Nanobody variants against a probable aspartate racemase

The target is a probable aspartate racemase from Alphaproteobacteria: MPGLRRIGILGGMGVEATLELMKRVHAATPAEDDQDHVPMFVDMNPQVPSRIRHVIEKTGPDPGPVLAQMAARLELAGAQVLAMPCNTAHLYATQIEDAVGISLLNMPKLACAQAAQGMKRGGIVGILASPATNSSGLFGNFLARHEVQSAFPENEDGILASIRRIKKSGPTQTDITLLEREAASLVRRGAERVIIGCSEFSLVSERIRCPVPILDTLDVLVSEIVSFSGVRTKSPA

The starting nanobody, numbered sequentially along its chain: QLQLVESGGGLVQAGGSMRLSCAASRNDGILFMGWHRQAPGKQRELVAKILEDLPLYADSVKGRFTISRDNTKNTVYLQMNSLKVEDTAVYYCAAKERGLKDVYWGQGTQVTVSS

This is the structural model for those sequences.
């Protein structure tokens, strides 16, 4: 009898965010025995060159070839689909997809489609994410396919500093307070929904109070992984 | 439209060698070529891939199989040494073009390894 379908995870961007994805997939799986859990191959590779440095600072080695090689090795190990718990790394999604014959569950693409459901044309989605995703159009381009606008925090330096702090030392109340302030600002500018579009921010997303619906890209990816694998899920809210 | 034509295959004794070839109808835009195999009652599995100039192998064939490419002939080869009965399968050549989602497949060639 065929078992559950196998997932390949391009991880280490960051390490804590990769661990959080695995934890949430595990938590979303109703299981009575070990064999009921989602089978995973995880490439925990914190040596992938910095996406922010390469995209924003225009320095350092290109992450694309490294990500492509990781994807190909996961495919050869037996992965049947790829997942990557780093929104910024999806700037290299074409290079990843070009290297393999299996699909990449495109986390920001899926999240933007979900956030746009039921929105009128011209509606605004606020994006709490790295400024690299704004300058590159990552979320904005996906939302535009649904005729929805994106809005980003004006405090780019604060967002980047928070990401760096979380990667270095884990999240603190300072990060939660910053994210709540930036979310409130996005709502005042007309955002009807807010996407948590950075996997480091996903570590605290459940603690962020926001007056409009908030969607964590990591949770969207969890749902797609569990669905792809064939696990019968609890219906999460 | 990219076309893949496989050659080689046949019957060989365990411990023997065999070389498969896959000629592509053109070379431009191809990012990888590789070999999959499907044993009776099993799912198709990737066994070797050449990603640009990087050869990669499944653990089950590493050290025994060698993938190589001749860009002047648009041809990829799979040299299979130290063959085992469990290598018995239909072998399919596969290729992917830049920016396209679909993988192109050959018609397959039977490799039978007898004890």
């Amino acid at each position: 009898m065929p078992g559950l379908r196998r997932i390949g995870i391009l991880g280490g961007m960051g390490v804590e965010a990769t661990l959080e994805l695995m934890k949430r997939v595990h938590a979303a799986t109703p299981a009575e025995d070990d064999q009921d859990h989602v089978p995973m191959f995880v490439d925990m590779n914190p040596q992938v060159p910095s996406r922010i440095r390469h995209v924003i600072e225009k320095t350092g080695p290109d992450p694309g070839p490294v990500l492509a090689q990781m994807a190909a090795r996961l495919e050869l190990a037996g992965a049947q689909v790829l997942a990557m718990p780093c929104n910024t790394a999806h700037l290299y999604a074409t290079q990843i997809e070009d290297a393999v014959g299996i699909s990449l569950l495109n986390m920001p693409k899926l999240a933007c489609a979900q956030a746009a459901q039921g929105m009128k044309r011209g509606g605004i989605v606020g994006i709490l994410a790295s400024p690299a995703t704004n300058s590159s159009g990552l979320f904005g381009n996906f939302l535009a396919r649904h005729e929805v606008q994106s809005a980003f925090p004006e405090n780019e330096d604060g967002i980047l500093a928070s990401i760096r702090r979380i990667k270095k030392s884990g999240p603190t109340q300072t990060d939660i307070t910053l994210l709540e302030r930036e979310a409130a600002s996005l709502v005042r500018r007309g955002a009807e929904r807010v996407i948590i579009g950075c996997s480091e921010f996903s570590l605290v997303s459940e603690r962020i109070r926001c007056p409009v619906p908030i969607l964590d890209t990591l949770d969207v990816l969890v749902s797609e992984i569990v669905s792809f694998s064939g696990v019968r899920t609890k219906s999460p809210a | 439209q990219l076309q893949l034509v496989e050659s080689g295959g046949g019957l060989v004794q365990a411990g023997g060698s065999m070389r498969l070839s896959c000629a592509a109808s053109r070379n431009d835009g191809i990012l990888f070529m590789g070999w999959h195999r499907q044993a009776p009652g099993k799912q198709r599995e990737l066994v070797a891939k050449i990603l640009e100039d990087l050869p990669l192998y499944a653990d089950s064939v590493k050290g025994r199989f060698t993938i190589s490419r001749d860009n002047t002939k648009n041809t990829v080869y799979l040299q299979m040494n130290s063959l085992k009965v469990e290598d018995t399968a239909v072998y399919y050549c596969a290729a992917k073009e830049r920016g396209l989602k679909d993988v192109y497949w050959g018609q397959g060639t039977q490799v039978t390894v007898s004890s």

All structures and binding effects here are computed estimates that experiments would have to confirm.

1. We begin in the binder's CDR3, with Lys96 to Gln. With this mutation, the binder is expected to bind far less tightly. The lysine hydrogen-bonds to the backbone of target Glu97 and Val100, whereas the glutamine variant cannot be placed reliably on the target. Glutamine is shorter and uncharged, so it may be a poor substitute for an ammonium group reaching toward backbone carbonyls. The starting design remains the current lead.

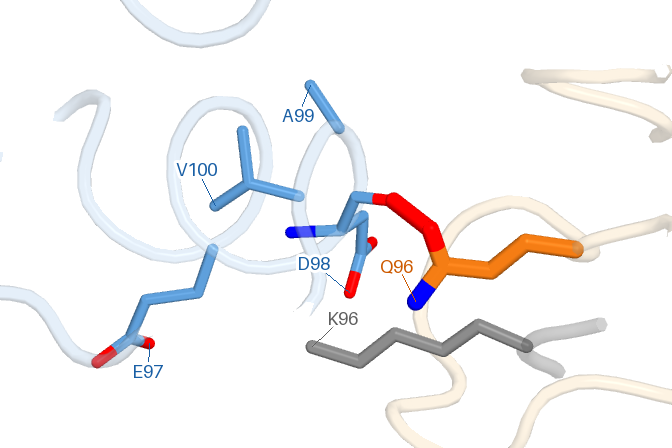
Binder Lys96 to Gln beside target Glu97, Asp98, Ala99 and Val100, with the old side chain gray, the new one orange and target residues blue. The close-ups each come from a single predicted structure, whose polar contacts are dashed; the discussion ignores those that don't recur across predictions.

2. This candidate combines Lys49 to Gln in CDR2 with Lys96 to Asp. The model suggests that the pair leaves affinity much lower than before. In the current lead, Lys49 forms a salt bridge with target Glu75 and a hydrogen bond to the backbone of target Ala99. With both lysines replaced, no convincing complex emerges. Losing positive charge beside acidic residues is a plausible cause, though we cannot divide the blame.

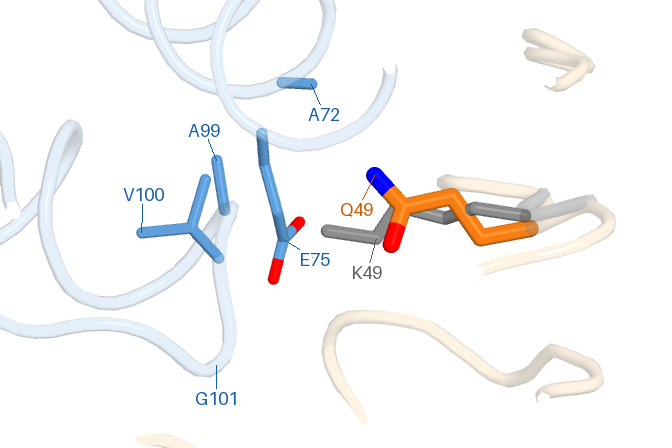
Binder Lys49 to Gln, overlaid on the earlier pose, with target Ala72, Glu75 and Ala99 to Gly101.

3. Taken on its own, Leu56 to Gln in CDR2 appears to disfavor binding strongly in the prediction. The leucine rests against target Ala72, Arg73 and Leu76, and with glutamine the binder's position becomes uncertain. A polar amide presumably makes a poor cover for this largely nonpolar patch of helix.

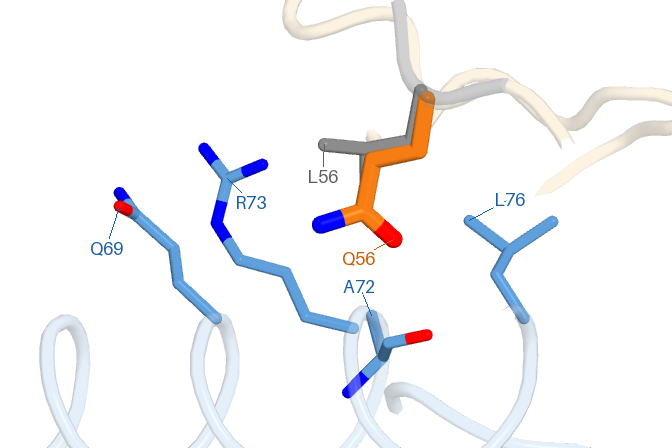
Binder Leu56 to Gln, overlaid on the earlier pose, with target Gln69, Ala72, Arg73 and Leu76.

4. Now Leu54 to Gln in CDR2, together with Gly99 to Asn in CDR3: a predicted improvement. Where the leucine simply lay against target Gln69, the glutamine makes a hydrogen bond to it. Meanwhile, Asn99 loses the backbone hydrogen bond that glycine made to target Asp98, and binder Leu56 loses touch with target Arg73. Pairing two amides may outweigh these losses, but neither mutation is tested alone. We carry both forward in the current lead.

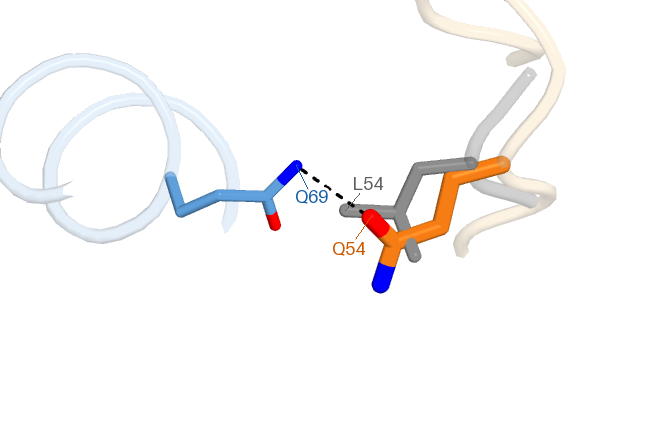
Binder Leu54 to Gln beside target Gln69.

5. According to the prediction, Glu52 to Gly in CDR2 makes the binder no better or worse at holding the target. Neither residue keeps up a contact with the target, which may be why a whole side chain and its charge can go unnoticed. The current lead keeps Glu52.

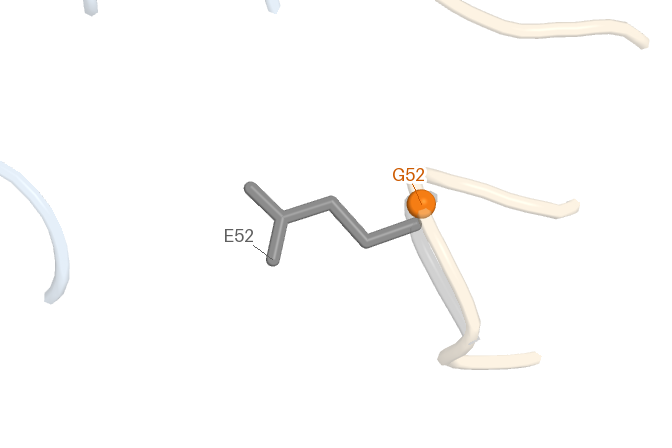
Binder Glu52 to Gly, with no target residue near enough to draw.

6. The Ala58 to Asp variant, also in CDR2, is predicted to bind much less strongly. The alanine only grazes target Leu76, yet with aspartate we get no dependable binding arrangement. One reading is that a carboxylate beside a leucine gives up some water and finds no partner in return.

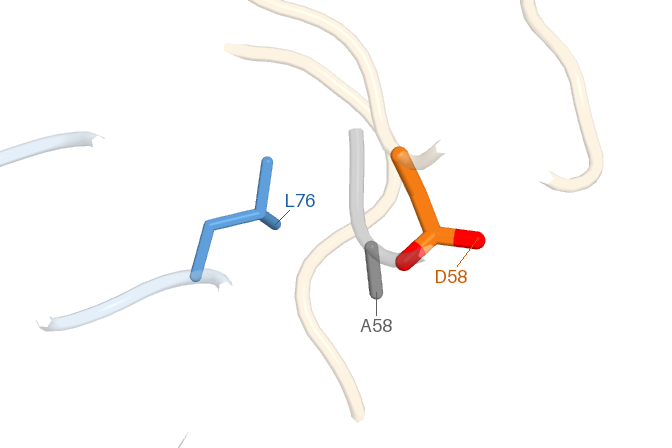
Binder Ala58 to Asp beside target Leu76.

7. We move to CDR1. With Asp28 to Ile, the binder is expected to bind far less tightly. The aspartate has no lasting contact with the target, and still the isoleucine variant fails to settle convincingly on it. The contacts do not explain this result; an effect on the shape of the loop is only a guess.

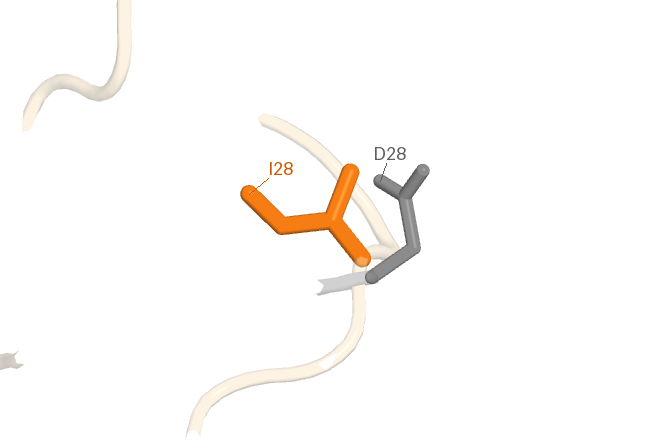
Binder Asp28 to Ile, with no target residue within drawing range.

8. The model suggests that Leu31 to Lys in CDR1 leaves affinity about where it was. Both side chains lean on target Asp98, and binder Asn99 gains a backbone hydrogen bond to that residue. You might expect lysine and aspartate to form a salt bridge, but none appears, so the lysine may serve mainly as another packing surface. We keep Leu31.

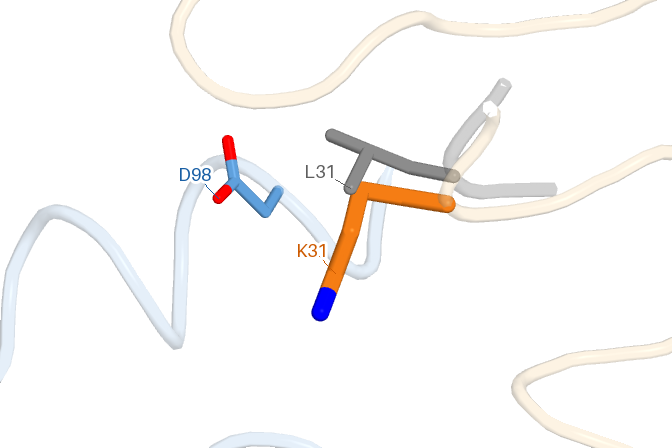
Binder Leu31 to Lys beside target Asp98.

9. Taken on its own, Phe32 to Arg in CDR1 appears to disfavor modelled binding heavily. The phenyl ring sits against target Ala99 and Val100, where a helix gives way to a loop. With arginine, the complex is no longer well defined. A flexible, charged side chain probably cannot replace a broad ring over these nonpolar residues.

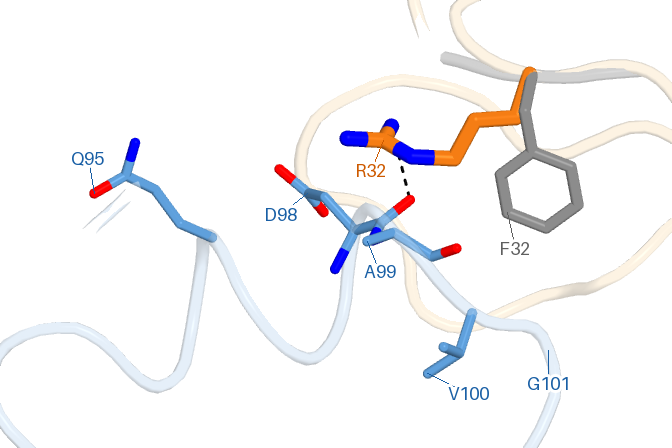
Binder Phe32 to Arg with target Gln95, Asp98, Ala99, Val100 and Gly101.

10. At the same position, Phe32 to Trp: a probable improvement in computed binding. Tryptophan keeps the contacts with target Ala99 and Val100, extends to Gly101 and hydrogen-bonds to the backbone of Asp98. That aspartate also gains packing from binder Lys96 and a backbone hydrogen bond from binder Asn99. The indole seems to suit this helix end by offering both a larger ring and a hydrogen-bond donor. This candidate becomes the current lead.

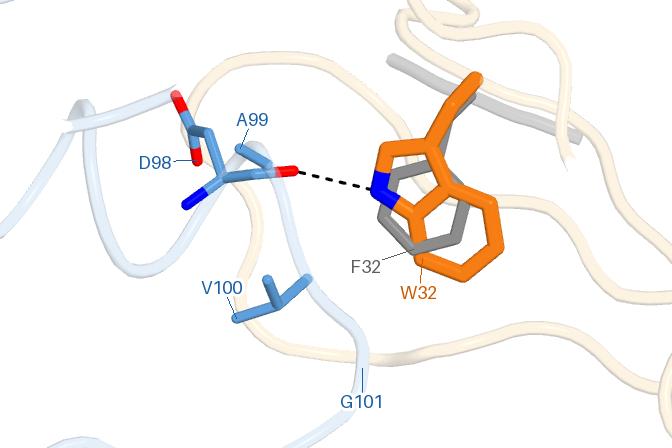
Binder Phe32 to Trp with target Asp98, Ala99, Val100 and Gly101.

11. According to the prediction, Ala58 to Tyr makes the binder much worse at holding the target. Alanine's light contact with target Leu76 gives way to a complex too uncertain to interpret. Since aspartate also fares badly here, charge cannot be the whole story, and the position may simply have little room.

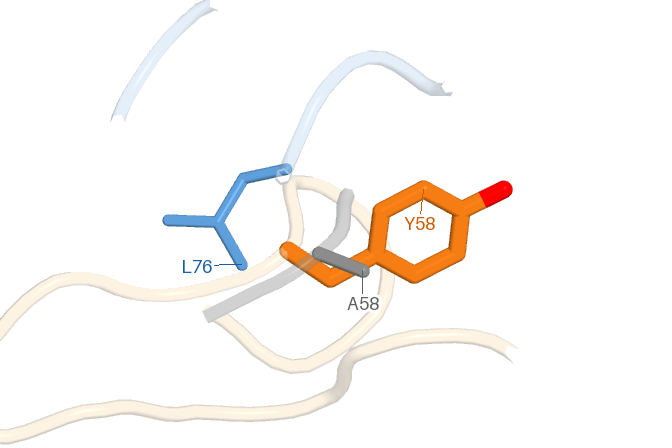
Binder Ala58 to Tyr beside target Leu76.

12. The variant pairing Lys49 to Ala with Arg98 to His, in CDR3, is predicted to bind far less strongly. Alanine cannot reproduce the lysine's bonds to target Glu75 and Ala99, while binder Arg98 only brushes target Asp98 to begin with. The candidate has no trustworthy placement. The lysine is the likelier cause, although the histidine could contribute.

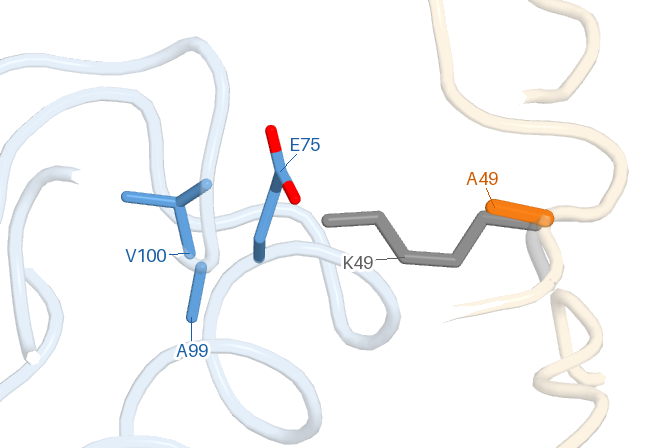
Binder Lys49 to Ala, overlaid on the earlier pose, with target Glu75, Ala99 and Val100.

13. With Ala58 to Leu and Lys96 to Tyr, the binder is expected to bind less tightly. Leu58, like alanine, just skims target Leu76. Tyr96 still lies against target Asp98 and adds a hydrogen bond to it, but gives up the bonds to the backbone of target Glu97 and Val100. Elsewhere, binder Lys101 gains a salt bridge to target Asp98, and binder Leu56 gains contact with target Ala72. Binder Gln54 now merely touches target Gln69, and binder Gln43 and Asn99 lose their hydrogen bonds to target Gln80 and Asp98, respectively. The new contacts apparently do not repay the old, and we keep neither mutation.

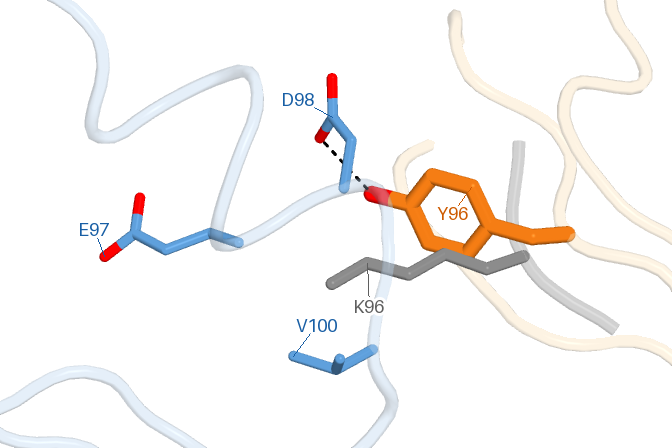
Binder Lys96 to Tyr with target Glu97, Asp98 and Val100.

14. The model suggests that Tyr57 to Phe in CDR2 leaves affinity essentially unchanged. Either ring makes only glancing contact with target Leu76, so the hydroxyl seems to contribute little. The current lead retains Tyr57.

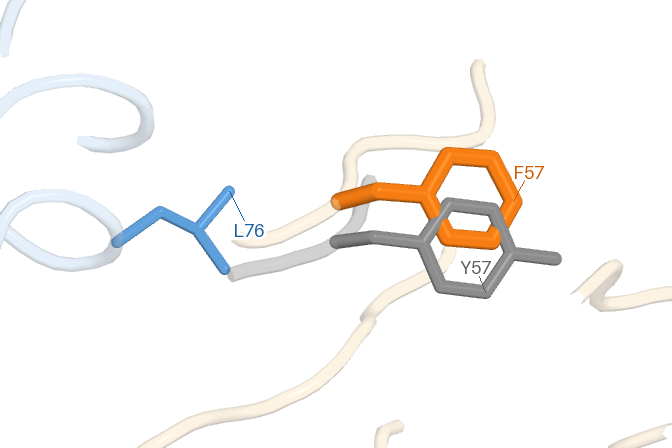
Binder Tyr57 to Phe beside target Leu76.

15. Taken on its own, Leu31 to Val appears to favor binding in the prediction. Valine sits against target Asp98 as leucine did, while binder Lys96 loses its packing on that residue. These contacts do not account for the gain, though a compact, branched side chain might fit or steady the loop better. Val31 joins the current lead.

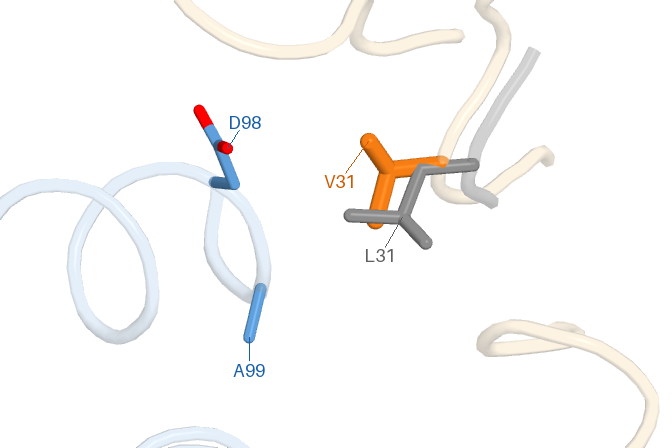
Binder Leu31 to Val beside target Asp98 and Ala99.

16. Next, Glu97 to Leu in the binder's CDR3: a predicted wash. Both residues only just reach target Asp98. Removing a negative charge near an aspartate might sound helpful, but the contact is perhaps too marginal to matter. The current lead is unchanged.

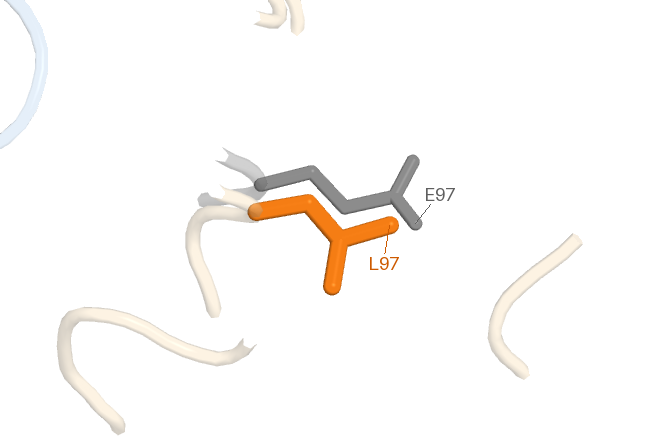
Binder Glu97 to Leu, with no target residue near enough to draw.

17. According to the prediction, Val31 to Glu together with Tyr57 to Val makes the binder far worse at holding the target. Glu31 still presses against target Asp98, which now brings negative charges close together. Val57 keeps the faint contact with target Leu76. Repulsion is a natural explanation, but losing the ring at 57 may also matter, since the tolerated phenylalanine preserved it. Neither mutation is kept.

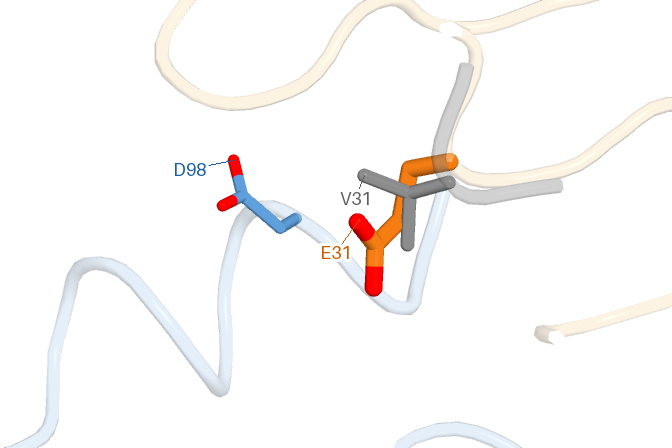
Binder Val31 to Glu beside target Asp98.

The best design overall is candidate 15, which carries Leu31 to Val, Phe32 to Trp, Leu54 to Gln and Gly99 to Asn. It is predicted to bind far better than the start, with moderate confidence in the modelled interface.

Here is its sequence: QLQLVESGGGLVQAGGSMRLSCAASRNDGIVWMGWHRQAPGKQRELVAKILEDQPLYADSVKGRFTISRDNTKNTVYLQMNSLKVEDTAVYYCAAKERNLKDVYWGQGTQVTVSS

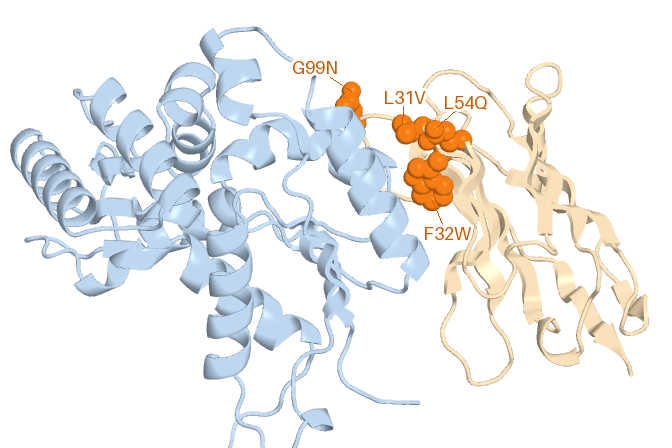
The whole final complex, with the target pale blue, the binder pale orange and the side chains that differ from the start as orange spheres.

So what does this target want? Around the helix end and loop from target Glu97 to Gly101, the predictions favor hydrogen-bond donors that reach the backbone, supported by nonpolar packing. On the binder, that means tryptophan at 32, lysine at 96 and a compact valine at 31. Binder Leu51 and Val103 cover target Ala99 and Gly101, though neither is varied here.

Along the helix from target Gln69 to Leu76, the predictions favor keeping binder Lys49 opposite target Glu75 and binder Leu56 against target Leu76, which the untested framework Leu46 also contacts. A glutamine at binder position 54 can pair with target Gln69, although its benefit is seen only together with Asn99, and Lys49 is likewise changed only in double mutants.

The predictions argue against replacing the binder's Lys49 or Lys96, putting glutamine at 56 or arginine at 32, enlarging Ala58, and probably placing an acid at 31. Binder positions 52 and 97 tolerate the mutations tried, and 57 accepts another aromatic ring. But Asp28 and Ala58 remind us that a binder residue with little or no target contact can still matter greatly to predicted binding.